Client: My target is a DUF2312 domain-containing protein from Microvirga: MSLDVQHPRSRETSSTNTVYSPDILPRLQSLLADLADIDFACEKKLDAIERGLGDESLKRKMIARLWEYHQERRAPYVAELEELQERIRAGFD

My starting antibody Fv is: VH: EVQLVQSGAEVKKPGSSVKVSCKASGGAFILYGTSWVRQAPGQGLEWMGVINNFNGTANYAQKFQGRVTITADESTSTAYMELSSLRSEDTAVYYCARVQNYDFSADYWGQGTLVTVSS VL: NFMLTQPHSVSESPGKTVTISCTRSSGGYLFASVQWYQQRPGSAPTTVIYENNKRPSGVPDRFSGSIDSSSNSASLTISGLKTEDEADYYCQSYDYSLRVVVFGGGTKLTVL

Co-folded model of the target and the binder:
């Protein structure tokens, strides 16, 4: 299997100035994608409340509940992202 | 410590382009985004755009769409903002900021770059 | 894009408390996190509040932030005002549907 010798090894040595574990960048990308999905889903629910039936007082209560739910859904992803960022900083460039 | 250092002041003629650099140190550049915000004399902060330093995806304010290009070079930990077709109303201090990619909240700001566009 | 409205200026005496409002006033509901930036004359902005009510390291606890979804607004509260707090303050949020950043117009705080 000599095709692997043709791989641009100089690309590996020049692509980053820091050493990352192979799972960090895919995990980062996955966390950001999950947060985007959560935000999109909550925006759809907000749009439905805004256009739905009910007076303004009821809508405000529903939106306050949706806000709480949204923050709870985001929290573990933000926490893991912050932990990942700290892991890289502690590993020291 | 995280530090963002921007390129120096520029004087430009109308119709030309300017490219401002923002070099980050002391952090993991690709884990964040870089946001660009300008401030005309006596005016407030005006967001121009942002880039995800990891994957190079950029988002721009509608006002600047078509005139602004934001790029990132992970090998030098440097982001760039290029503004073309300059006009006198583009005279401003241009700031970069390090941001979270999920809500674009800034934690560190560059020192600012004065760009003066004069005929 | 939605807009964030701040009072143009506020003033208060040293040692007192001031609150600066930030209201989404052009369609829809303020739903995303809110940040607050301080800018002293001639200087770059610095972050004093992120994620509605969190303080970066080094920001004194007399700075606090809050969200009131029923009034569609965020607030920055500065207690125990000091002359060094005299600055412009900007709120900032994010529009999930348009994926754009929005800044408030800024508030000039004068400490008399």
């Amino acid at each position: 299997m000599s095709l692997d010798v043709q791989h641009p090894r100089s690309r590996e040595t020049s692509s980053t100035n820091t050493v990352y574990s192979p799972d960090i960048l895919p995990r980062l990308q996955s966390l950001l994608a999950d947060l985007a999905d959560i935000d999109f889903a909550c925006e759809k629910k907000l749009d439905a409340i805004e256009r739905g039936l009910g007076d303004e007082s009821l809508k405000r209560k529903m939106i306050a509940r949706l806000w709480e739910y949204h923050q709870e859904r985001r929290a573990p992803y933000v926490a893991e992202l912050e932990e990942l960022q700290e892991r890289i900083r502690a590993g020291f460039d | 410590e995280v530090q963002l250092v921007q390129s120096g002041a520029e004087v430009k003629k109308p119709g030309s382009s300017v490219k401002v650099s923002c070099k980050a140190s002391g952090g993991a550049f690709i884990l964040y985004g870089t946001s660009w915000v300008r401030q005309a004399p006596g005016q407030g902060l005006e967001w121009m755009g942002v880039i995800n330093n990891f994957n190079g995806t950029a988002n721009y304010a509608q006002k600047f769409q078509g005139r602004v290009t934001i790029t990132a070079d992970e090998s030098t930990s440097t982001a760039y903002m290029e503004l073309s077709s300059l006009r006198s109303e583009d005279t401003a201090v241009y700031y970069c900021a390090r941001v979270q990619n999920y809500d674009f909240s800034a934690d560190y700001w560059g020192q600012g770059t004065l760009v003066t566009v004069s005929s | 894009n939605f807009m964030l409205t701040q009072p143009h200026s506020v003033s208060e005496s040293p040692g007192k408390t001031v609150t600066i409002s930030c209201t989404r006033s052009s369609g829809g509901y303020l739903f995303a996190s809110v940040q607050w930036y301080q800018q002293r004359p001639g200087s770059a902005p610095t972050t004093v509040i992120y994620e509605n009510n969190k303080r970066p390291s080094g920001v004194p606890d007399r700075f606090s932030g809050s969200i009131d979804s029923s009034s569609n607004s965020a607030s920055l509260t500065i207690s125990g005002l000091k002359t060094e707090d005299e600055a412009d303050y900007y709120c900032q949020s994010y529009d999930y549907s348009l994926r754009v950043v929005v800044f408030g117009g800024g508030t000039k705080l004068t400490v008399l």

What does the site look like?

Consultant: It is mostly helical. The heavy chain covers a hydrophobic stretch including target L25, L28, L32, L81 and I88, beside the loop residue Y20. The light chain meets target L46, I63 and W67, bordered by the acidic D39, E43, E50 and E56. All structures and outcomes here are predicted rather than measured. Antibody residues are marked heavy or light and numbered sequentially along each chain. Each design is compared with the parent, the best one so far.

Client: How does heavy N52L + light Y29R fare?

Consultant: It comes out ahead in the prediction and becomes the parent. In CDR-L1, light Y29 lies against target L46, E50, R60 and I63 and hydrogen-bonds to E56. Arginine keeps the I63 contact and forms a salt bridge with E56, plausibly suiting this acidic edge. Heavy N52L, in CDR-H2, gives up a faint contact with target L32. Neither replacement can be credited alone.

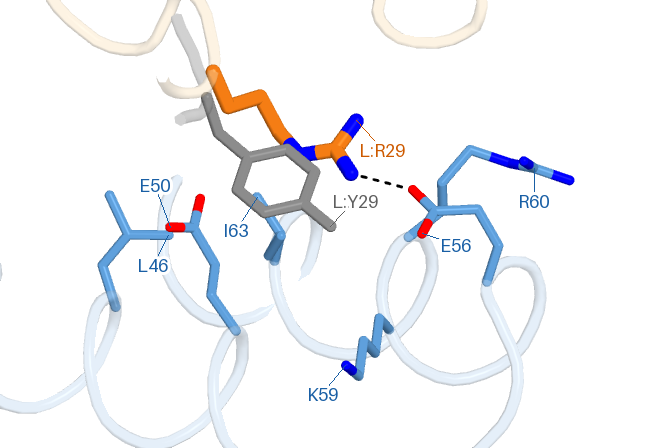
Light Y29R is shown with the old side chain gray, the new one orange, and target residues including E50, E56 and I63 blue. Dashes in these pictures mark polar contacts in a single prediction; the description keeps to bonds found in a majority of the models.

Client: What about heavy I30L?

Consultant: This replacement is predicted to strengthen binding and is carried forward. Both CDR-H1 side chains rest against target Y20 and L25, but with leucine a backbone hydrogen bond to Y20 appears. Moving the branch away from the backbone may let the loop settle better.

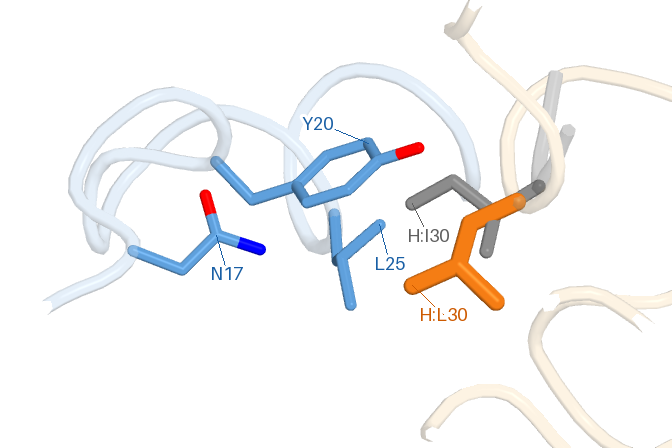
Heavy I30L is shown with target N17, Y20 and L25.

Client: And heavy L30I + heavy D103S?

Consultant: The pair underperforms in silico. Restoring isoleucine removes the backbone bond to target Y20, and neighboring heavy L31 loses its contact with target L84 and its backbone bond to Q85. Heavy 103, in CDR-H3, has no stable contact either way. The previous comparison points to isoleucine as the likely cause.

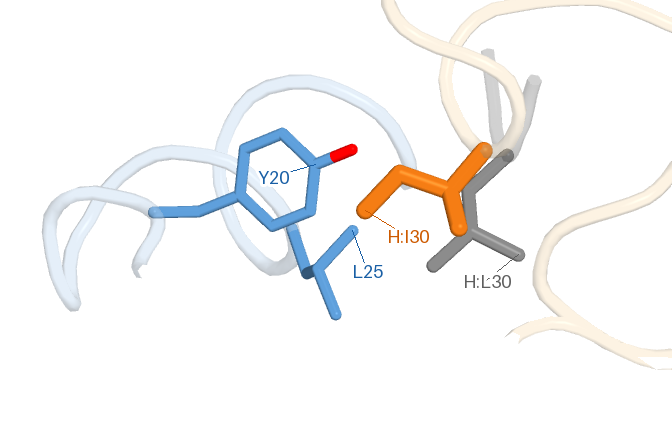
Heavy L30I appears beside target Y20 and L25.

Client: What happens with heavy N101V + light L30I?

Consultant: Predicted binding is essentially unchanged, so the parent stays. In CDR-H3, valine meets target L32 just as asparagine does, while light I30 only grazes target W67. The antibody shifts, and light F31 loses contact with target C42 and L66.

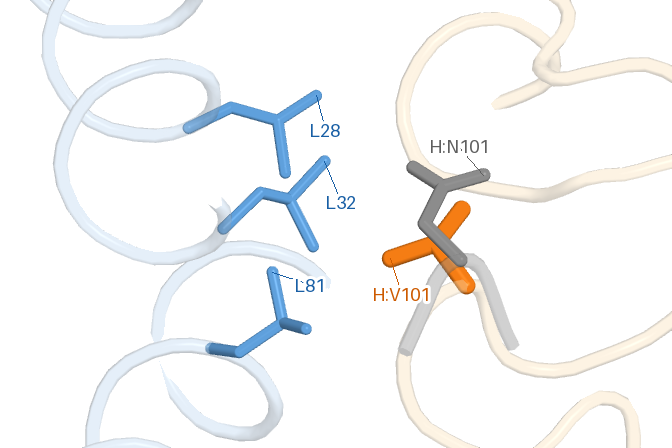
Heavy N101V is drawn with target L28, L32 and L81.

Client: How about light F31Y + light Y96H?

Consultant: It comes out level in the prediction and is not kept. Light Y31 gains a hydrogen bond to target E43 but lacks phenylalanine's contacts with I63, L66 and H70. In CDR-L3, light H96 stays against target D39 and adds a hydrogen bond to it. The polar gains may offset the lost packing.

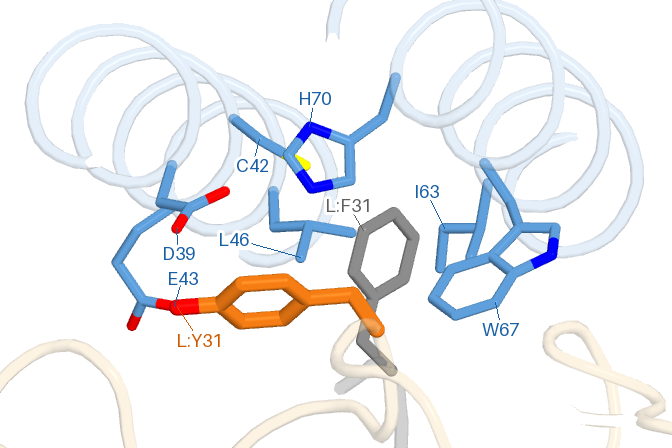
Light F31Y is shown among target residues including E43, L46, W67 and H70.

Client: What does heavy N101L + light N53D do?

Consultant: It outperforms the parent in silico, and both replacements carry forward. Heavy L101 reaches target L28 as well as L32, a sensible hydrophobic match. Next door, heavy Y102 leaves target L35 but gains a hydrogen bond to E82 and a backbone bond to R74. Light 53, in CDR-L2, makes no lasting contact before or after, so leucine is the likelier contributor, though its effect is not isolated.

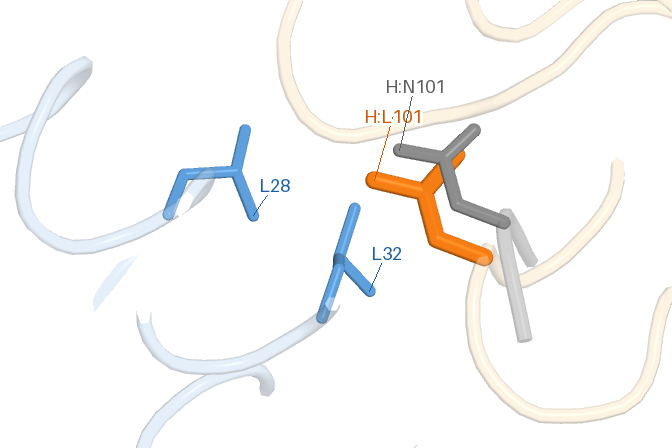
Heavy N101L appears with target L28 and L32.

Client: And heavy G27T + heavy F54L?

Consultant: This design comes out behind in the prediction. In CDR-H2, heavy F54 covers target L28, Q29 and L32, whereas leucine trades L32 for L25 as the antibody moves. Heavy 27 swaps a glancing contact with target F92 for equally faint ones with I88 and R89. Losing the aromatic ring may be the cost, despite new contacts elsewhere, but either replacement could contribute.

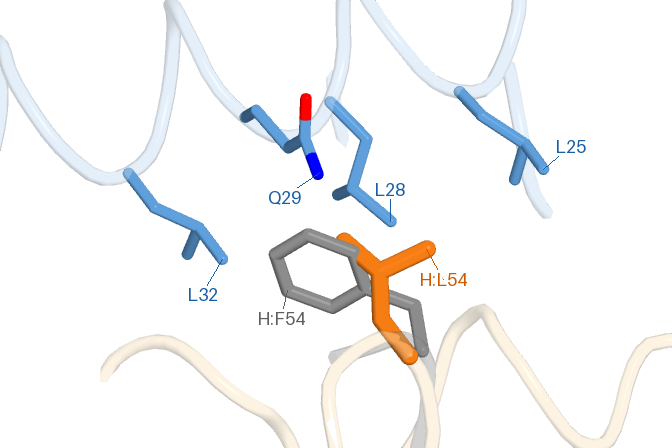
Heavy F54L is drawn with target L25, L28, Q29 and L32.

Client: What about heavy L101I + heavy D103L?

Consultant: Together they are predicted to weaken binding. Heavy I101 keeps target L32 but meets L81 in place of L28, suggesting that shape matters as well as hydrophobicity. Heavy 103 only brushes target R74 in either form, although removing a negative charge near that arginine might also count.

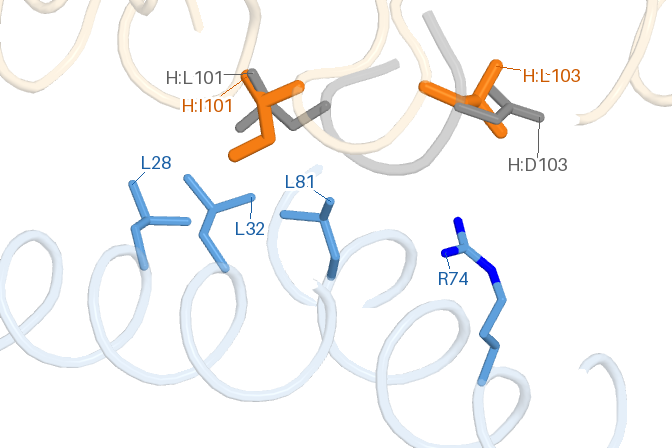
Heavy L101I + heavy D103L is shown with target L28, L32, R74 and L81.

Client: How does heavy Y102L compare?

Consultant: It falls far behind in the prediction. Leucine still touches target V78 and L81 and adds L35, but the bonds to E82 and R74 disappear. The antibody repositions, and light R29 loses its salt bridge to target E56. Tyrosine's combination of ring and hydroxyl seems to anchor the wider interface.

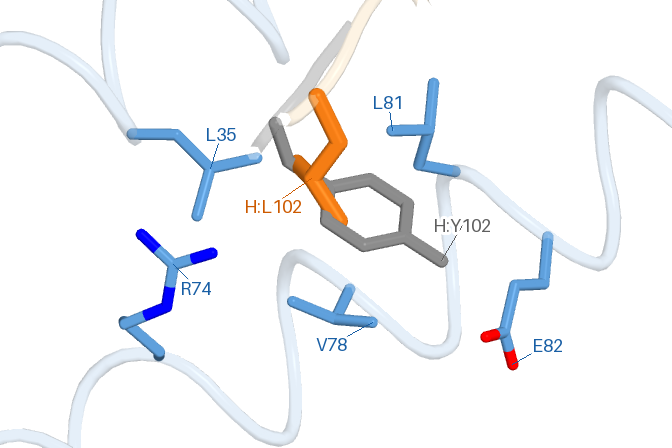
Heavy Y102L appears among target L35, R74, V78, L81 and E82.

Client: What of heavy G27V + light Y96E?

Consultant: It underperforms badly in silico. No reliable placement emerges, so the new contacts are unknown. In the parent, light Y96 lies against target D39 and H70, and glutamate there could be repelled by D39. Heavy G27 hardly reaches target F92, but valine might restrict its loop.

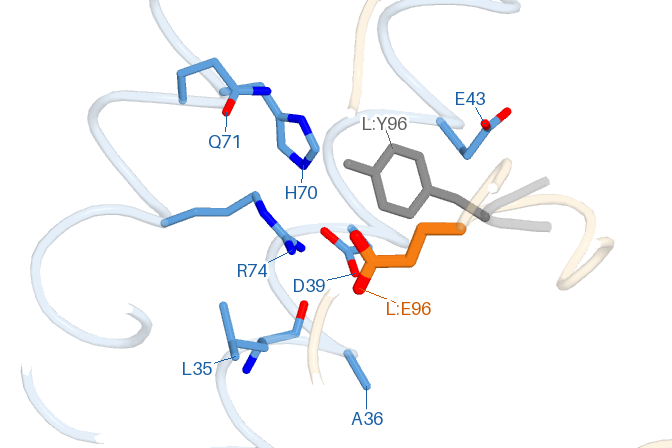
Light Y96E is overlaid on the parent's pose near target D39, E43 and H70.

Client: And heavy F54W?

Consultant: The prediction is about even, and phenylalanine stays. Tryptophan covers the same target residues, L28, Q29 and L32, while heavy Y102 loses its backbone bond to target R74. The surface apparently accepts a larger ring without rewarding it.

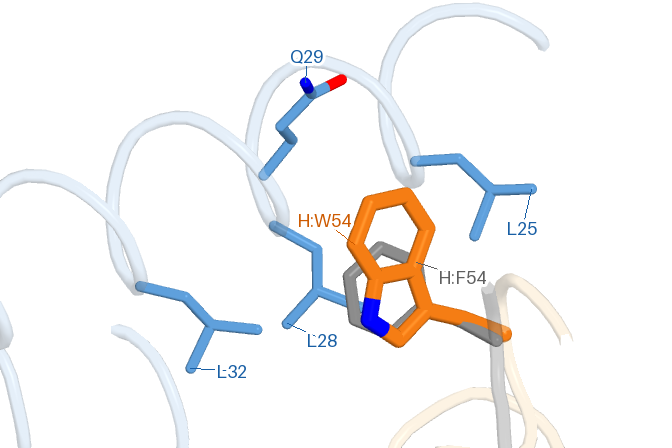
Heavy F54W is shown beside target L25, L28, Q29 and L32.

Client: How does heavy L30W + light R29P do?

Consultant: It is predicted to weaken binding sharply, with no dependable model of the complex. The parent's light R29 forms salt bridges with target E50 and E56, which proline cannot make. Tryptophan may also crowd target Y20 and L25, where heavy L30 fits. The two effects cannot be separated.

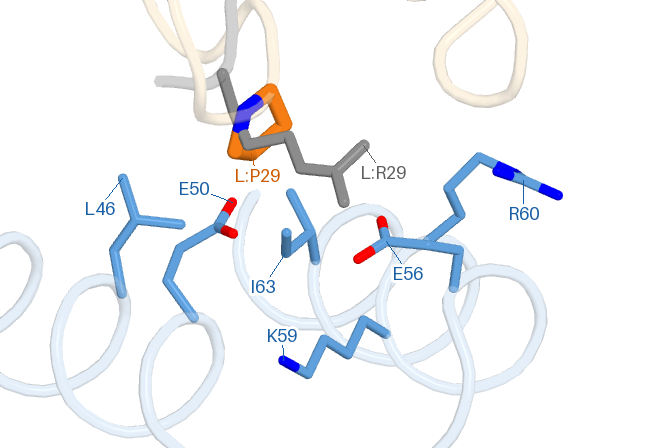
Light R29P is placed on the parent's pose near target L46, E50, E56 and I63.

Client: What happens with heavy Y102D?

Consultant: This design comes out far behind in the prediction, and its placement is uncertain. Aspartate lacks the ring that covers target V78 and L81, and would bring negative charge near E82, tyrosine's hydrogen-bond partner. Both probably hurt.

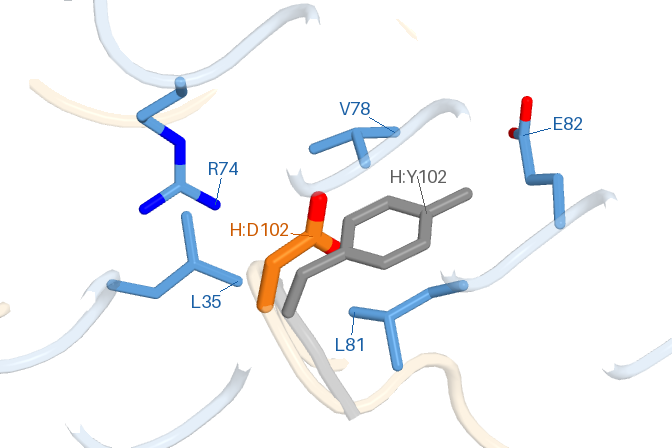
Heavy Y102D is overlaid on the parent's pose with target R74, V78, L81 and E82.

Client: What about heavy L30Y + heavy Y32Q?

Consultant: In silico, it underperforms by a wide margin. Heavy Y30 still meets target Y20 and L25, but both it and heavy F29 lack the parent's backbone bonds to Y20. Heavy Q32 only skims target Q85, where tyrosine sits closely, and the antibody shifts. Together the replacements appear to unseat CDR-H1.

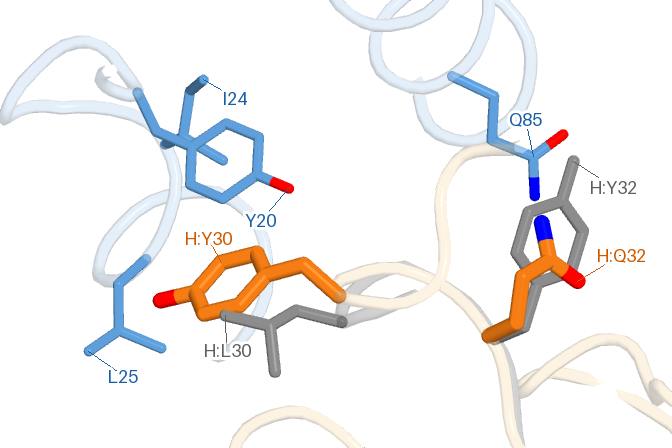
Heavy L30Y + heavy Y32Q is drawn with target Y20, I24, L25 and Q85.

Client: And heavy G27E + heavy L30P?

Consultant: It roughly ties in the prediction, leaving the parent in place. Proline stays against target Y20 but loses the backbone bond and the L25 contact, while heavy E27 grazes target I88. As the antibody moves, light F31 gains a backbone bond to target Q71 and light I67 meets target W67. These may compensate, so the bond from heavy 30 looks dispensable in this arrangement.

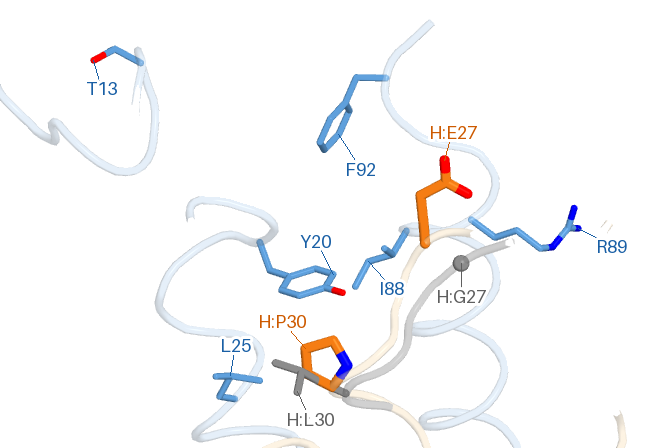
Heavy G27E + heavy L30P is shown near target Y20, L25, I88 and F92.

Client: Which design is best overall?

Consultant: The one carrying heavy I30L + heavy N52L + heavy N101L + light Y29R + light N53D. It comes out far ahead of the start in the prediction, with moderate confidence in its modelled interface. Its sequence is: VH: EVQLVQSGAEVKKPGSSVKVSCKASGGAFLLYGTSWVRQAPGQGLEWMGVILNFNGTANYAQKFQGRVTITADESTSTAYMELSSLRSEDTAVYYCARVQLYDFSADYWGQGTLVTVSS VL: NFMLTQPHSVSESPGKTVTISCTRSSGGRLFASVQWYQQRPGSAPTTVIYENDKRPSGVPDRFSGSIDSSSNSASLTISGLKTEDEADYYCQSYDYSLRVVVFGGGTKLTVL

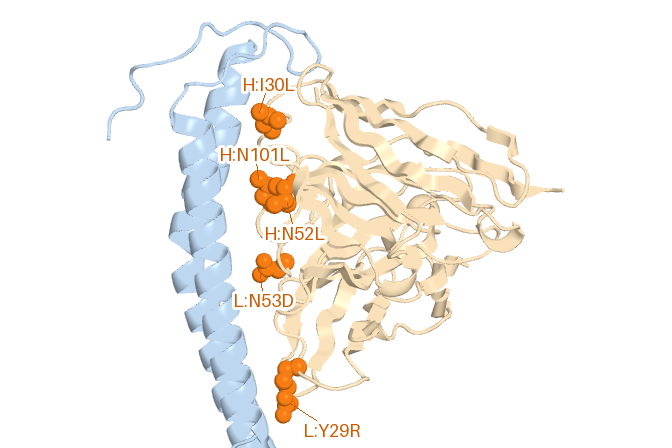
The whole complex shows the target pale blue, the antibody pale orange, and side chains differing from the start as orange spheres.

Client: So what does this target want from a binder?

Consultant: The predictions favor hydrophobic packing along the helices, with polar partners at the edges. The clearest preferences are tyrosine at heavy 102, facing target V78, L81 and E82, and leucine over isoleucine at heavy 30, facing target Y20 and L25. Either phenylalanine or tryptophan serves at heavy 54.

Paired replacements suggest, less firmly, leucine at heavy 101 to span target L28 and L32, and arginine at light 29 for target E50 and E56. They also support keeping rings at heavy 32, light 31 and light 96.

The predictions argue against leucine or aspartate at heavy 102 and, more tentatively, against bulky aromatics at heavy 30, proline at light 29, and an acid at light 96 facing target D39.